# A minibinder against a flavodoxin domain-containing protein

A phenylalanine stood out on the target's surface, at the start of a helix lined with methionines and positively charged side chains. The target was a flavodoxin domain-containing protein from Eubacteriales, and the design facing it was a three-helix minibinder of 63 residues. All structures and outcomes here were computed, and none was confirmed by experiment.

Target sequence: MNSIILYGSCYGTSMRYAQALAKETGLRCVSCDQAPALRDYDRLFYVGGLYAGGVWGLSAALRKLPTDARTELILLTVGLADPEDPENRKNIKASAQKQIPGWLFQRTRIFHLRGGIDYQKLKFKHKTMMKMLYRKVKKIPPDQQNAETKAMIETYGQTVDFVDFNRLRPVIEQLSL

Starting binder: HFSKAEYEREYEEALALYKTSKDPEIRRSAIETLDYFRNEMILLDGGELSESAKERRRRFLRR

In silico complex, binder last:
């Protein structure tokens, strides 16, 4: 089985998780910007942060798959809210399903990680996109805000780090890596 | 996700920052961001992007 790890580089925590997984498994790991041709890989790991109701970079990365691919997708989502919250997991799955072609979604497993954000280290475009998101979501009445929205609002402009590498253990164990 | 009005607001703010910054890397990143916002507004109006604009949009979203 040929496997590769791709990560979306919006936030550094996706890269940290991807690199830790690569170290534990020996798998090739690259930023999605530097991804090779994906034709020869049976399994694709994508590590990406949650952003605006979806996974950053996922749609663009998936366009690199050939139309006749039989690839399995292992999606590791990196959010700011509690990854064990059942409602949060349900919302993330629904959002990911909109980004993933139907044939691939049937071959997708999702693992939920918790990340962080350091606004002082964000590049201009990411800081701008987070500002747009913040301005939009803070108008949502508090009783209608989901967990990721509440966490994003509470942490806006701050430096937070909820990274827990132990959450990679189920990924390794359940996939016999 | 975002409305045309939301993109217009952010476009004007990014343009203002571009005009005042002297850092070449900040100016380059701002140009890419402005290009992305302009293209999103074109798509929201039902327009079509050139092939080069489609490629630039794909690159922006991957990063």
């Amino acid at each position: 089985m040929n496997s590769i790890i791709l990560y979306g580089s919006c936030y550094g925590t996706s890269m940290r998780y991807a690199q830790a997984l690569a170290k534990e498994t020996g798998l090739r790991c690259v930023s999605c910007d530097q991804a090779p041709a994906l034709r020869d890989y049976d399994r694709l790991f994508y590590v990406g942060g949650l952003y605006a109701g979806g996974v950053w970079g996922l749609s663009a990365a998936l366009r690199k798959l050939p139309t006749d691919a039989r690839t399995e997708l292992i999606l590791l989502t990196v959010g700011l809210a509690d990854p064990e919250d059942p409602e949060n997991r349900k919302n993330i799955k629904a959002s990911a399903q909109k980004q993933i072609p139907g044939w691939l979604f049937q071959r997708t497993r999702i693992f939920h990680l918790r990340g962080g954000i350091d606004y002082q280290k964000l590049k201009f475009k990411h800081k701008t996109m987070m500002k747009m998101l913040y301005r939009k979501v803070k108008k949502i009445p508090p009783d209608q805000q989901n967990a990721e929205t509440k966490a994003m609002i509470e942490t806006y402009g701050q430096t937070v780090d909820f990274v827990d590498f132990n959450r990679l253990r189920p990924v390794i164990e359940q996939l016999s890596l | 996700h975002f409305s045309k009005a939301e993109y217009e607001r952010e476009y004007e703010e990014a343009l203002a920052l571009y005009k005042t910054s002297k850092d070449p890397e900040i100016r380059r990143s701002a140009i890419e961001t402005l290009d992305y916002f302009r293209n999103e507004m074109i798509l929201l109006d039902g327009g079509e992007l050139s092939e080069s604009a489609k490629e630039r949009r794909r690159r922006f979203l991957r990063r």

Each candidate was made from the current lead and compared with it, and mutations were carried forward only when the candidate took over.

## The binder's N-terminus and the target helix

His1Ile, at the binder's N-terminal tip, was predicted to stabilize the complex and became the current lead. Both residues made a backbone hydrogen bond to target Lys136, while at the other end binder Arg63 lost one to target Lys125. These contacts did not explain the gain.

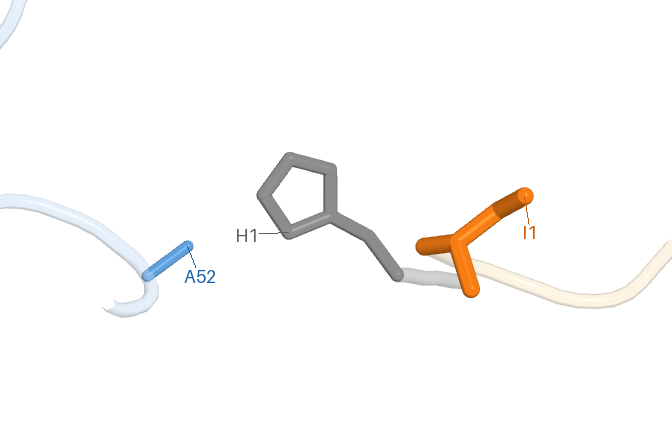
His1Ile is shown with target Ala52, with the old side chain in gray, the new one in orange and the target in blue. Throughout, dashed lines are the polar contacts of just the one model drawn; some don't hold up in repeat predictions, and the text doesn't count them.

Glu13Tyr brought a large predicted loss. From the binder's first helix, Glu13 had formed salt bridges with target Lys131 and Arg135. With tyrosine there, the binder could not be placed reliably, perhaps because a bulky neutral ring was a poor partner for two positive charges.

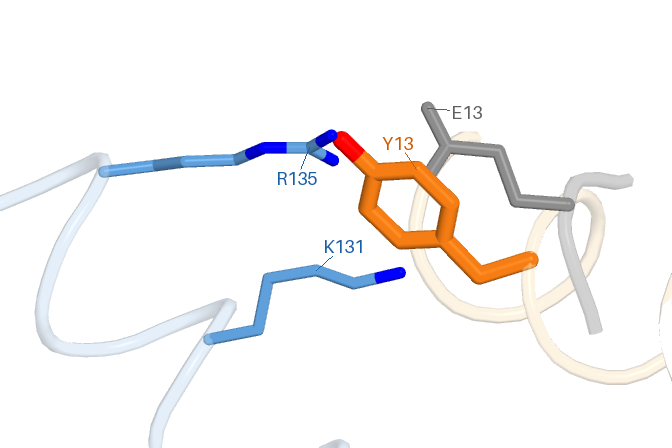
Glu13Tyr is overlaid on the earlier pose beside target Lys131 and Arg135.

Glu10Asp/Leu17Val was predicted to bind far worse. In the first helix, Glu10 had paired with target Lys131 and Arg135 and rested against Met132, while Leu17 had touched the target's phenylalanine, Phe124. Both mutations shortened a side chain, so lost reach was plausible, but the resulting arrangement was uncertain and neither could be blamed alone.

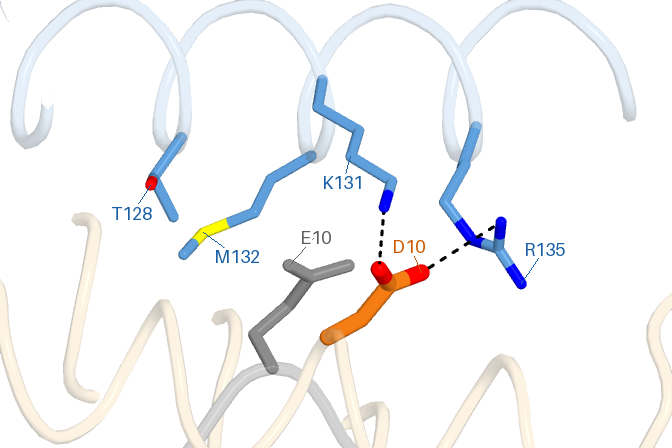
Glu10Asp appears with target Thr128, Lys131, Met132 and Arg135.

Ala30Tyr/Phe37Gln, in the second helix, was predicted to destabilize the complex severely. Ala30 had sat against target Phe124, and Phe37 had covered target Thr128, Met129 and Met132. No dependable structure emerged. Tyrosine may have crowded a small space, glutamine may have left a greasy patch poorly covered, or both.

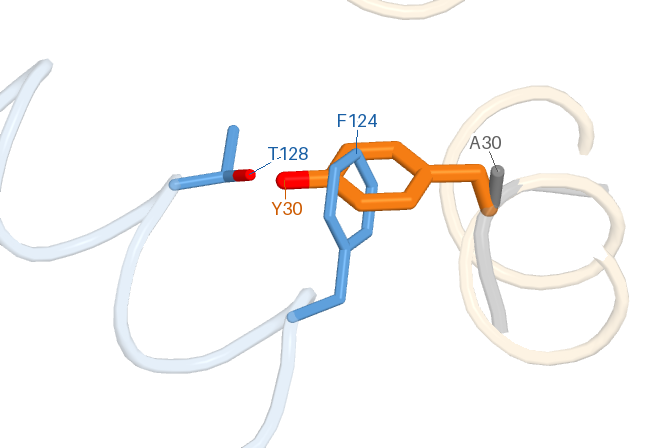
Ala30Tyr is superimposed on the earlier pose near target Phe124 and Thr128.

## The third helix and the aromatic contacts

Arg62Ala gave a predicted gain and joined His1Ile in the current lead. Arg62, in the binder's third helix, had leaned on target Asp33, whereas alanine only grazed target Cys32, Asp33 and Ala60. The neighboring binder Arg63 now settled against Asp33 and formed a salt bridge, suggesting that removing one arginine had made room for the other.

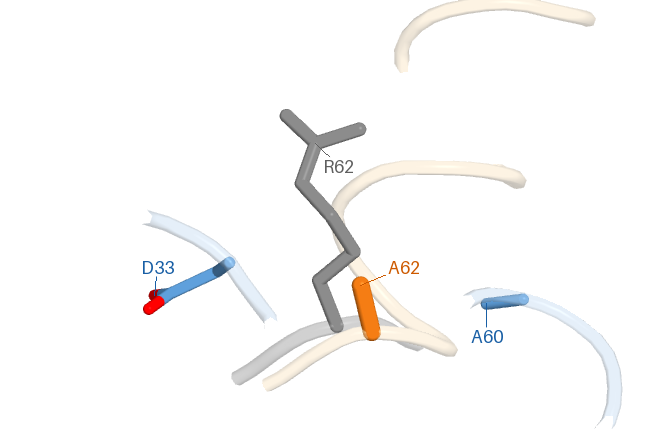
Arg62Ala is shown beside target Asp33 and Ala60.

With Phe37Glu, the predicted loss was large. The ring that had lain across target Thr128, Met129 and Met132 gave way to a carboxylate, and the binder's position became uncertain. Despite the positive charges nearby, this patch seemed to need a nonpolar partner, which also fit the earlier candidate containing glutamine.

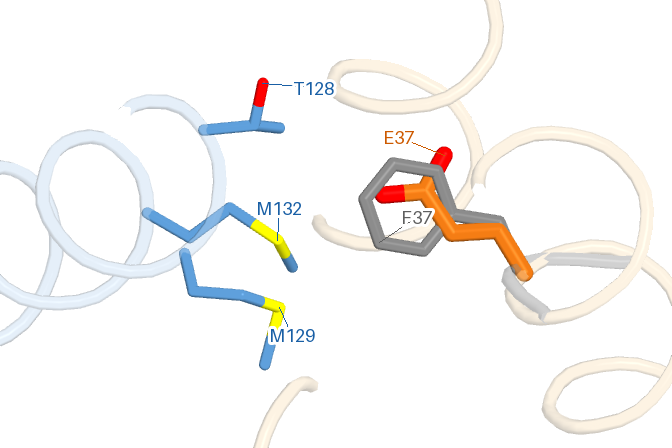
Phe37Glu is laid onto the earlier pose with target Thr128, Met129 and Met132.

Phe60Pro was predicted to weaken binding sharply. Binder Phe60 had both pressed against target Lys125 and made a backbone hydrogen bond to it. Proline removed the aromatic ring and may have distorted the third helix, although there was no trustworthy structure in which to check.

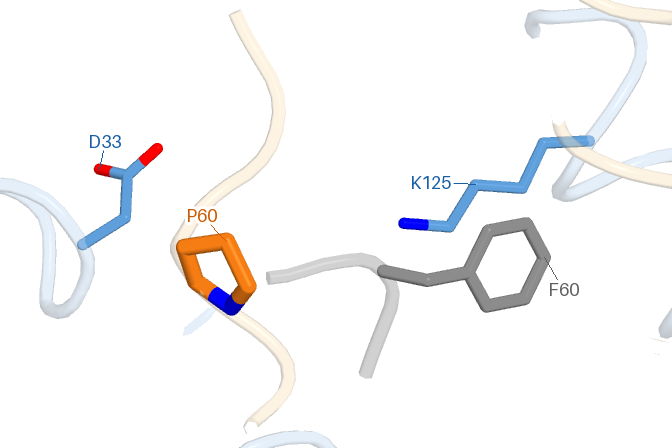
Phe60Pro is overlaid on the earlier pose next to target Asp33 and Lys125.

## The first helix and its neighbors

For Glu10Trp, the prediction was much worse binding. It replaced the binder glutamate that bridged target Lys131 and Arg135, leaving no clear bound arrangement. Either the missing charge or the bulk of tryptophan beside target Met132 could have been responsible.

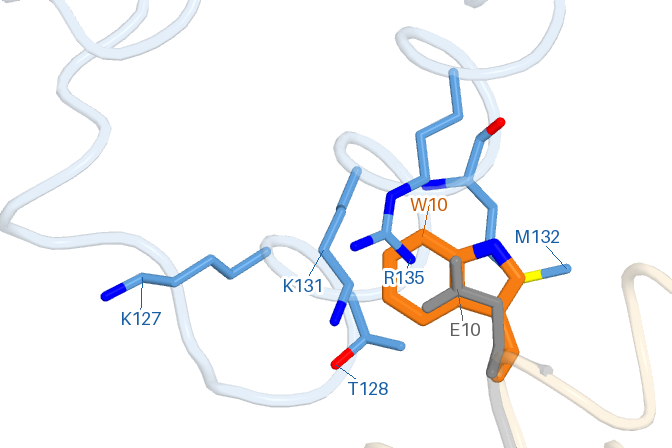
Glu10Trp is superimposed on the earlier pose among target Thr128, Lys131, Met132 and Arg135.

Leu17Ile/Ser29Ala produced a steep predicted loss. Both binder residues had touched target Phe124, and in the current lead Ser29 also made a hydrogen bond to the backbone of target Lys125. Alanine lacked that hydroxyl, and isoleucine changed the shape offered to the ring. With the complex poorly defined and both changed together, the cause stayed open.

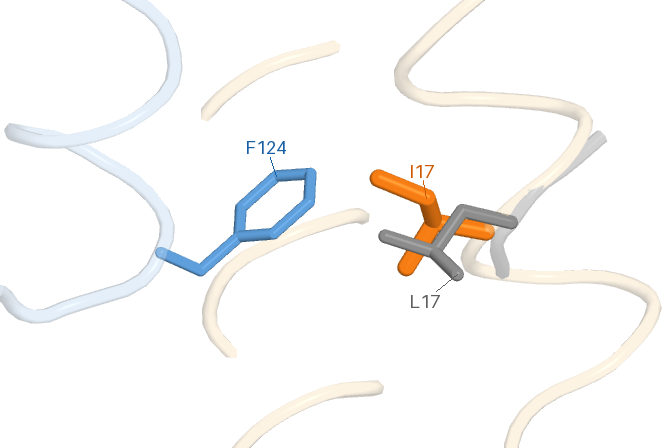
Leu17Ile is laid onto the earlier pose beside target Phe124.

Tyr7Met was predicted to destabilize the complex greatly. Binder Tyr7 had rested on target Met132, and the candidate found no convincing placement. A flexible chain, though hydrophobic, apparently could not stand in for the broad, rigid ring.

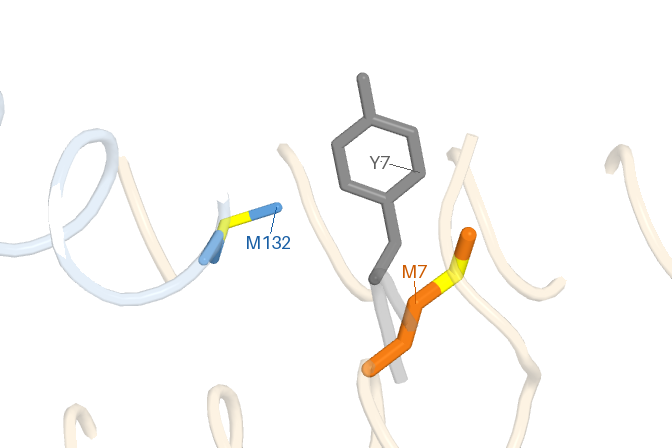
Tyr7Met appears next to target Met132.

A large predicted loss followed Glu13Gln. Glutamine kept roughly the shape of binder Glu13 but could not form its salt bridges to target Lys131 and Arg135, and the docking became unreliable. Together with the tyrosine result, this pointed to negative charge as the important feature at position 13.

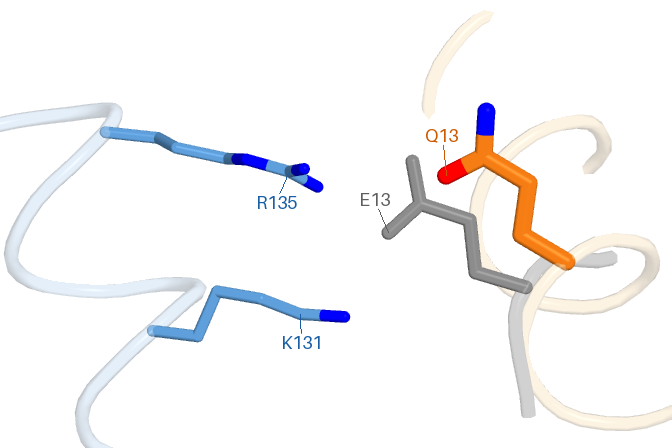
Glu13Gln is overlaid on the earlier pose with target Lys131 and Arg135.

Glu6Gln was predicted to bind far worse. Near the start of the first helix, Glu6 had formed a salt bridge with target Lys136. The neutral amide left the binder without a well-defined position, plausibly because that charge pair had helped anchor this end.

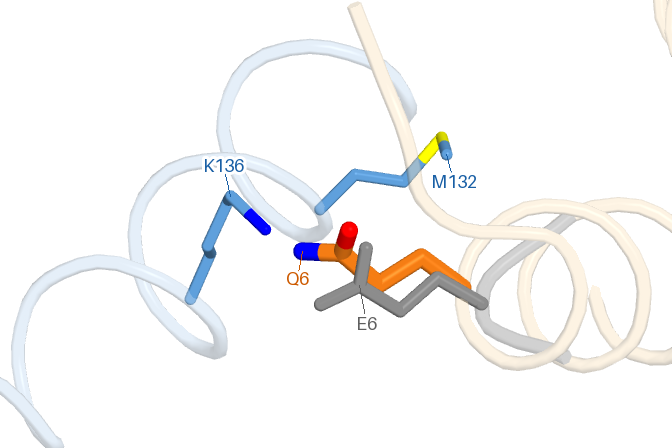
Glu6Gln is superimposed on the earlier pose near target Met132 and Lys136.

Glu10Ala left predicted binding about the same and was not kept. Alanine gave up the salt bridges to target Lys131 and Arg135 but still touched Met132. Charge therefore seemed dispensable at binder position 10, and tryptophan had more likely suffered from its size. Simple loss of reach at this position also became a weaker explanation for Glu10Asp/Leu17Val.

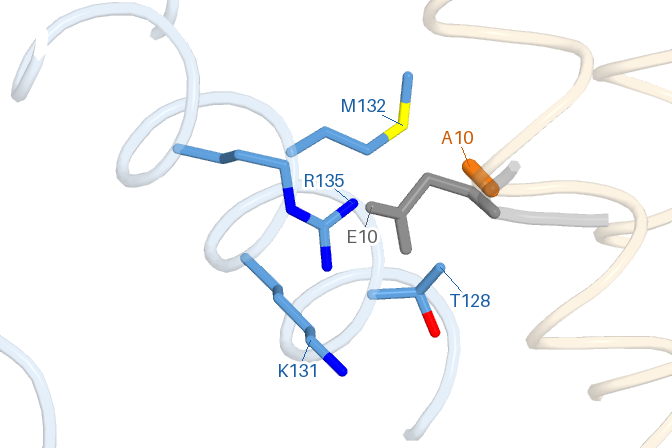
Glu10Ala is shown with target Thr128, Lys131, Met132 and Arg135.

Phe2Gly carried a heavy predicted loss. From the binder's N-terminal loop, Phe2 had nestled against target Met132, Leu133 and Lys136. Glycine yielded no reliable complex, probably because it removed that nonpolar cover and loosened the loop.

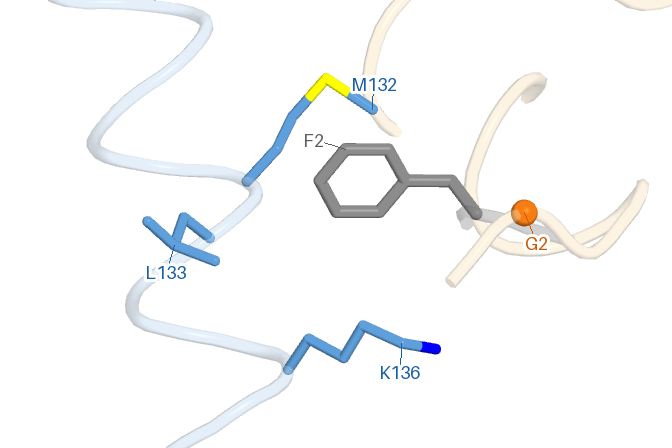
Phe2Gly is laid onto the earlier pose beside target Met132, Leu133 and Lys136.

Glu6Asp/Phe60Tyr was predicted to destabilize the complex substantially. Yet Asp6 kept the salt bridge to target Lys136, and Tyr60 kept both kinds of contact with target Lys125. The losses lay elsewhere: binder Ala14 left target Phe124, Ser29 lost its hydrogen bond to the Lys125 backbone, and Arg63 lost its salt bridge to target Asp33. Two conservative mutations may have shifted the whole binder, though their shares could not be separated.

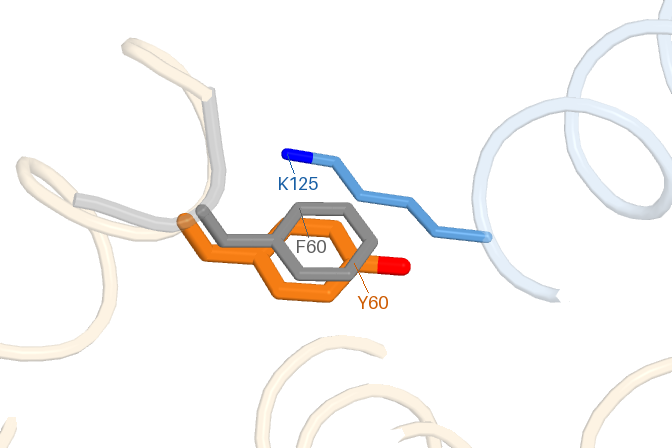
Phe60Tyr appears beside target Lys125.

## The chain ends and the rim around target Phe124

Arg63Ser delivered a large predicted gain and entered the current lead. The binder's terminal arginine had formed a salt bridge with target Asp33 and a backbone hydrogen bond to His126. Serine lost the salt bridge but stayed against Asp33, kept the His126 bond, and added a hydrogen bond to target Lys125 and a backbone one to Trp56.

Nearby, binder Arg58 met target Ala60, binder Ala62 met target Cys32, and the backbones of binder Leu61 and target Gly57 formed a hydrogen bond. The small polar residue seemingly let the whole C-terminal stretch sit closer.

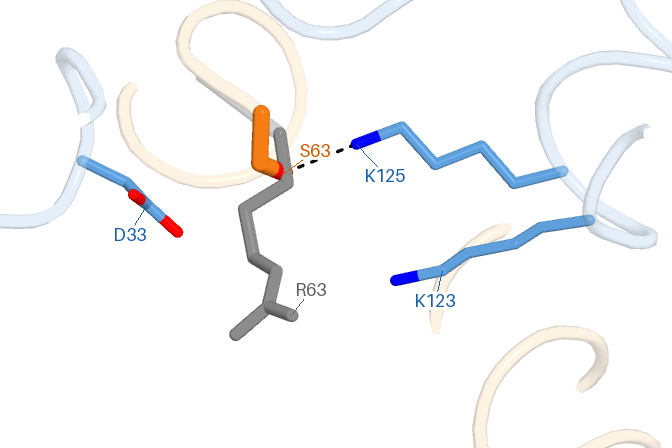
Arg63Ser is shown with target Asp33, Lys123 and Lys125.

Leu17Thr made no appreciable difference to predicted binding, so the current lead stayed. Threonine touched target Phe124 as leucine had, while binder Ala62 lost its contact with target Cys32. Position 17 could evidently accept a smaller, beta-branched residue, which cautioned against blaming valine or isoleucine alone in the earlier pairs.

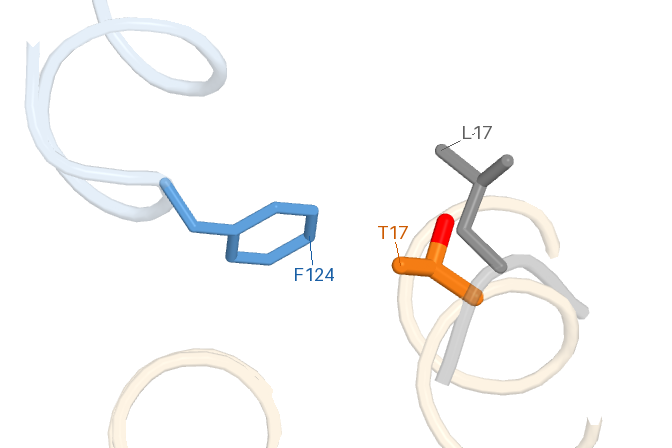
Leu17Thr appears against target Phe124.

Ile1His/Leu17Thr was predicted to bind better and became the current lead. Ile1 had by now only brushed target Ala52 and Lys136; histidine regained the backbone hydrogen bond to Lys136, and Thr17 stayed against target Phe124. Since Leu17Thr alone had been neutral, restoring histidine appeared to make the difference here. The opposite swap had helped earlier, so the preference at position 1 probably depended on the rest of the binder.

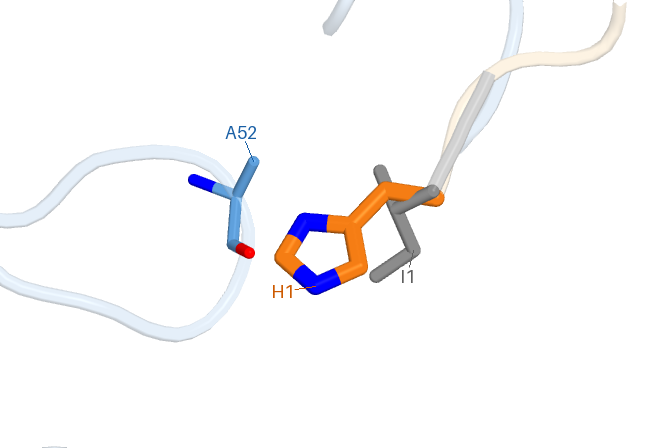
Ile1His is shown near target Ala52.

Ser63His led to a large predicted loss. Histidine kept the contact with target Asp33 and the backbone bond to His126, and added a hydrogen bond to Asp33, but it gave up serine's bonds to target Trp56 and Lys125. Binder Phe2 also left target Tyr51, and binder Arg58 moved away from target Ala60 and the like-charged Lys64. As with arginine, a larger side chain seemed to prevent the terminus from seating closely.

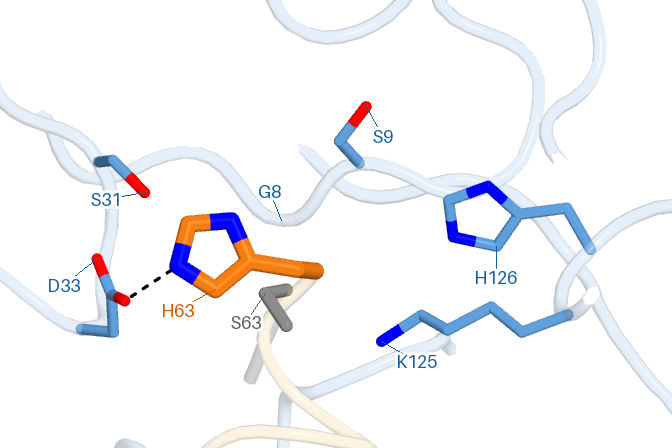
Ser63His appears among target residues including Asp33, Lys125 and His126.

## The whole interface

The best design overall was the Ile1His/Leu17Thr candidate. With its original histidine restored, it differed from the start by Leu17Thr/Arg62Ala/Ser at position 63, the last from Arg63Ser. It was predicted to bind far better than the start, with a confidently modelled interface.

Final binder: HFSKAEYEREYEEALATYKTSKDPEIRRSAIETLDYFRNEMILLDGGELSESAKERRRRFLAS

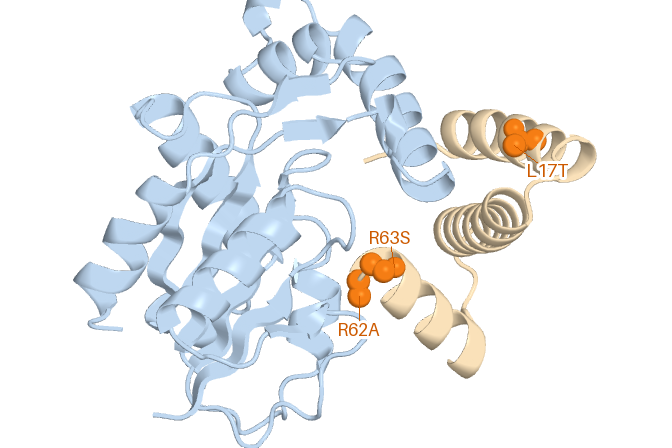
The final complex is shown with the target in pale blue, the binder in pale orange and the side chains that differ from the start as orange spheres.

Along the target helix, the predictions favored aromatic binder residues at positions 2, 7 and 37, covering the nonpolar surface around target Met132. They also favored glutamates at positions 6 and 13, the first facing target Lys136 and the second Lys131 and Arg135. Position 10 accepted glutamate or alanine. Target Phe124 was cradled by the binder's small Ala14, Ser29, Ala30 and Thr33, with leucine or threonine at position 17.

At the binder's C-terminus, the predictions favored keeping Phe60 against target Lys125, followed by alanine at 62 and serine at 63, an arrangement that brought the backbone within hydrogen-bonding reach of the target's loops. They disfavored neutralizing Glu6 or Glu13, stripping away the aromatic rings, putting charge at 37 or proline at 60, and placing bulky side chains at 10, 62 or 63.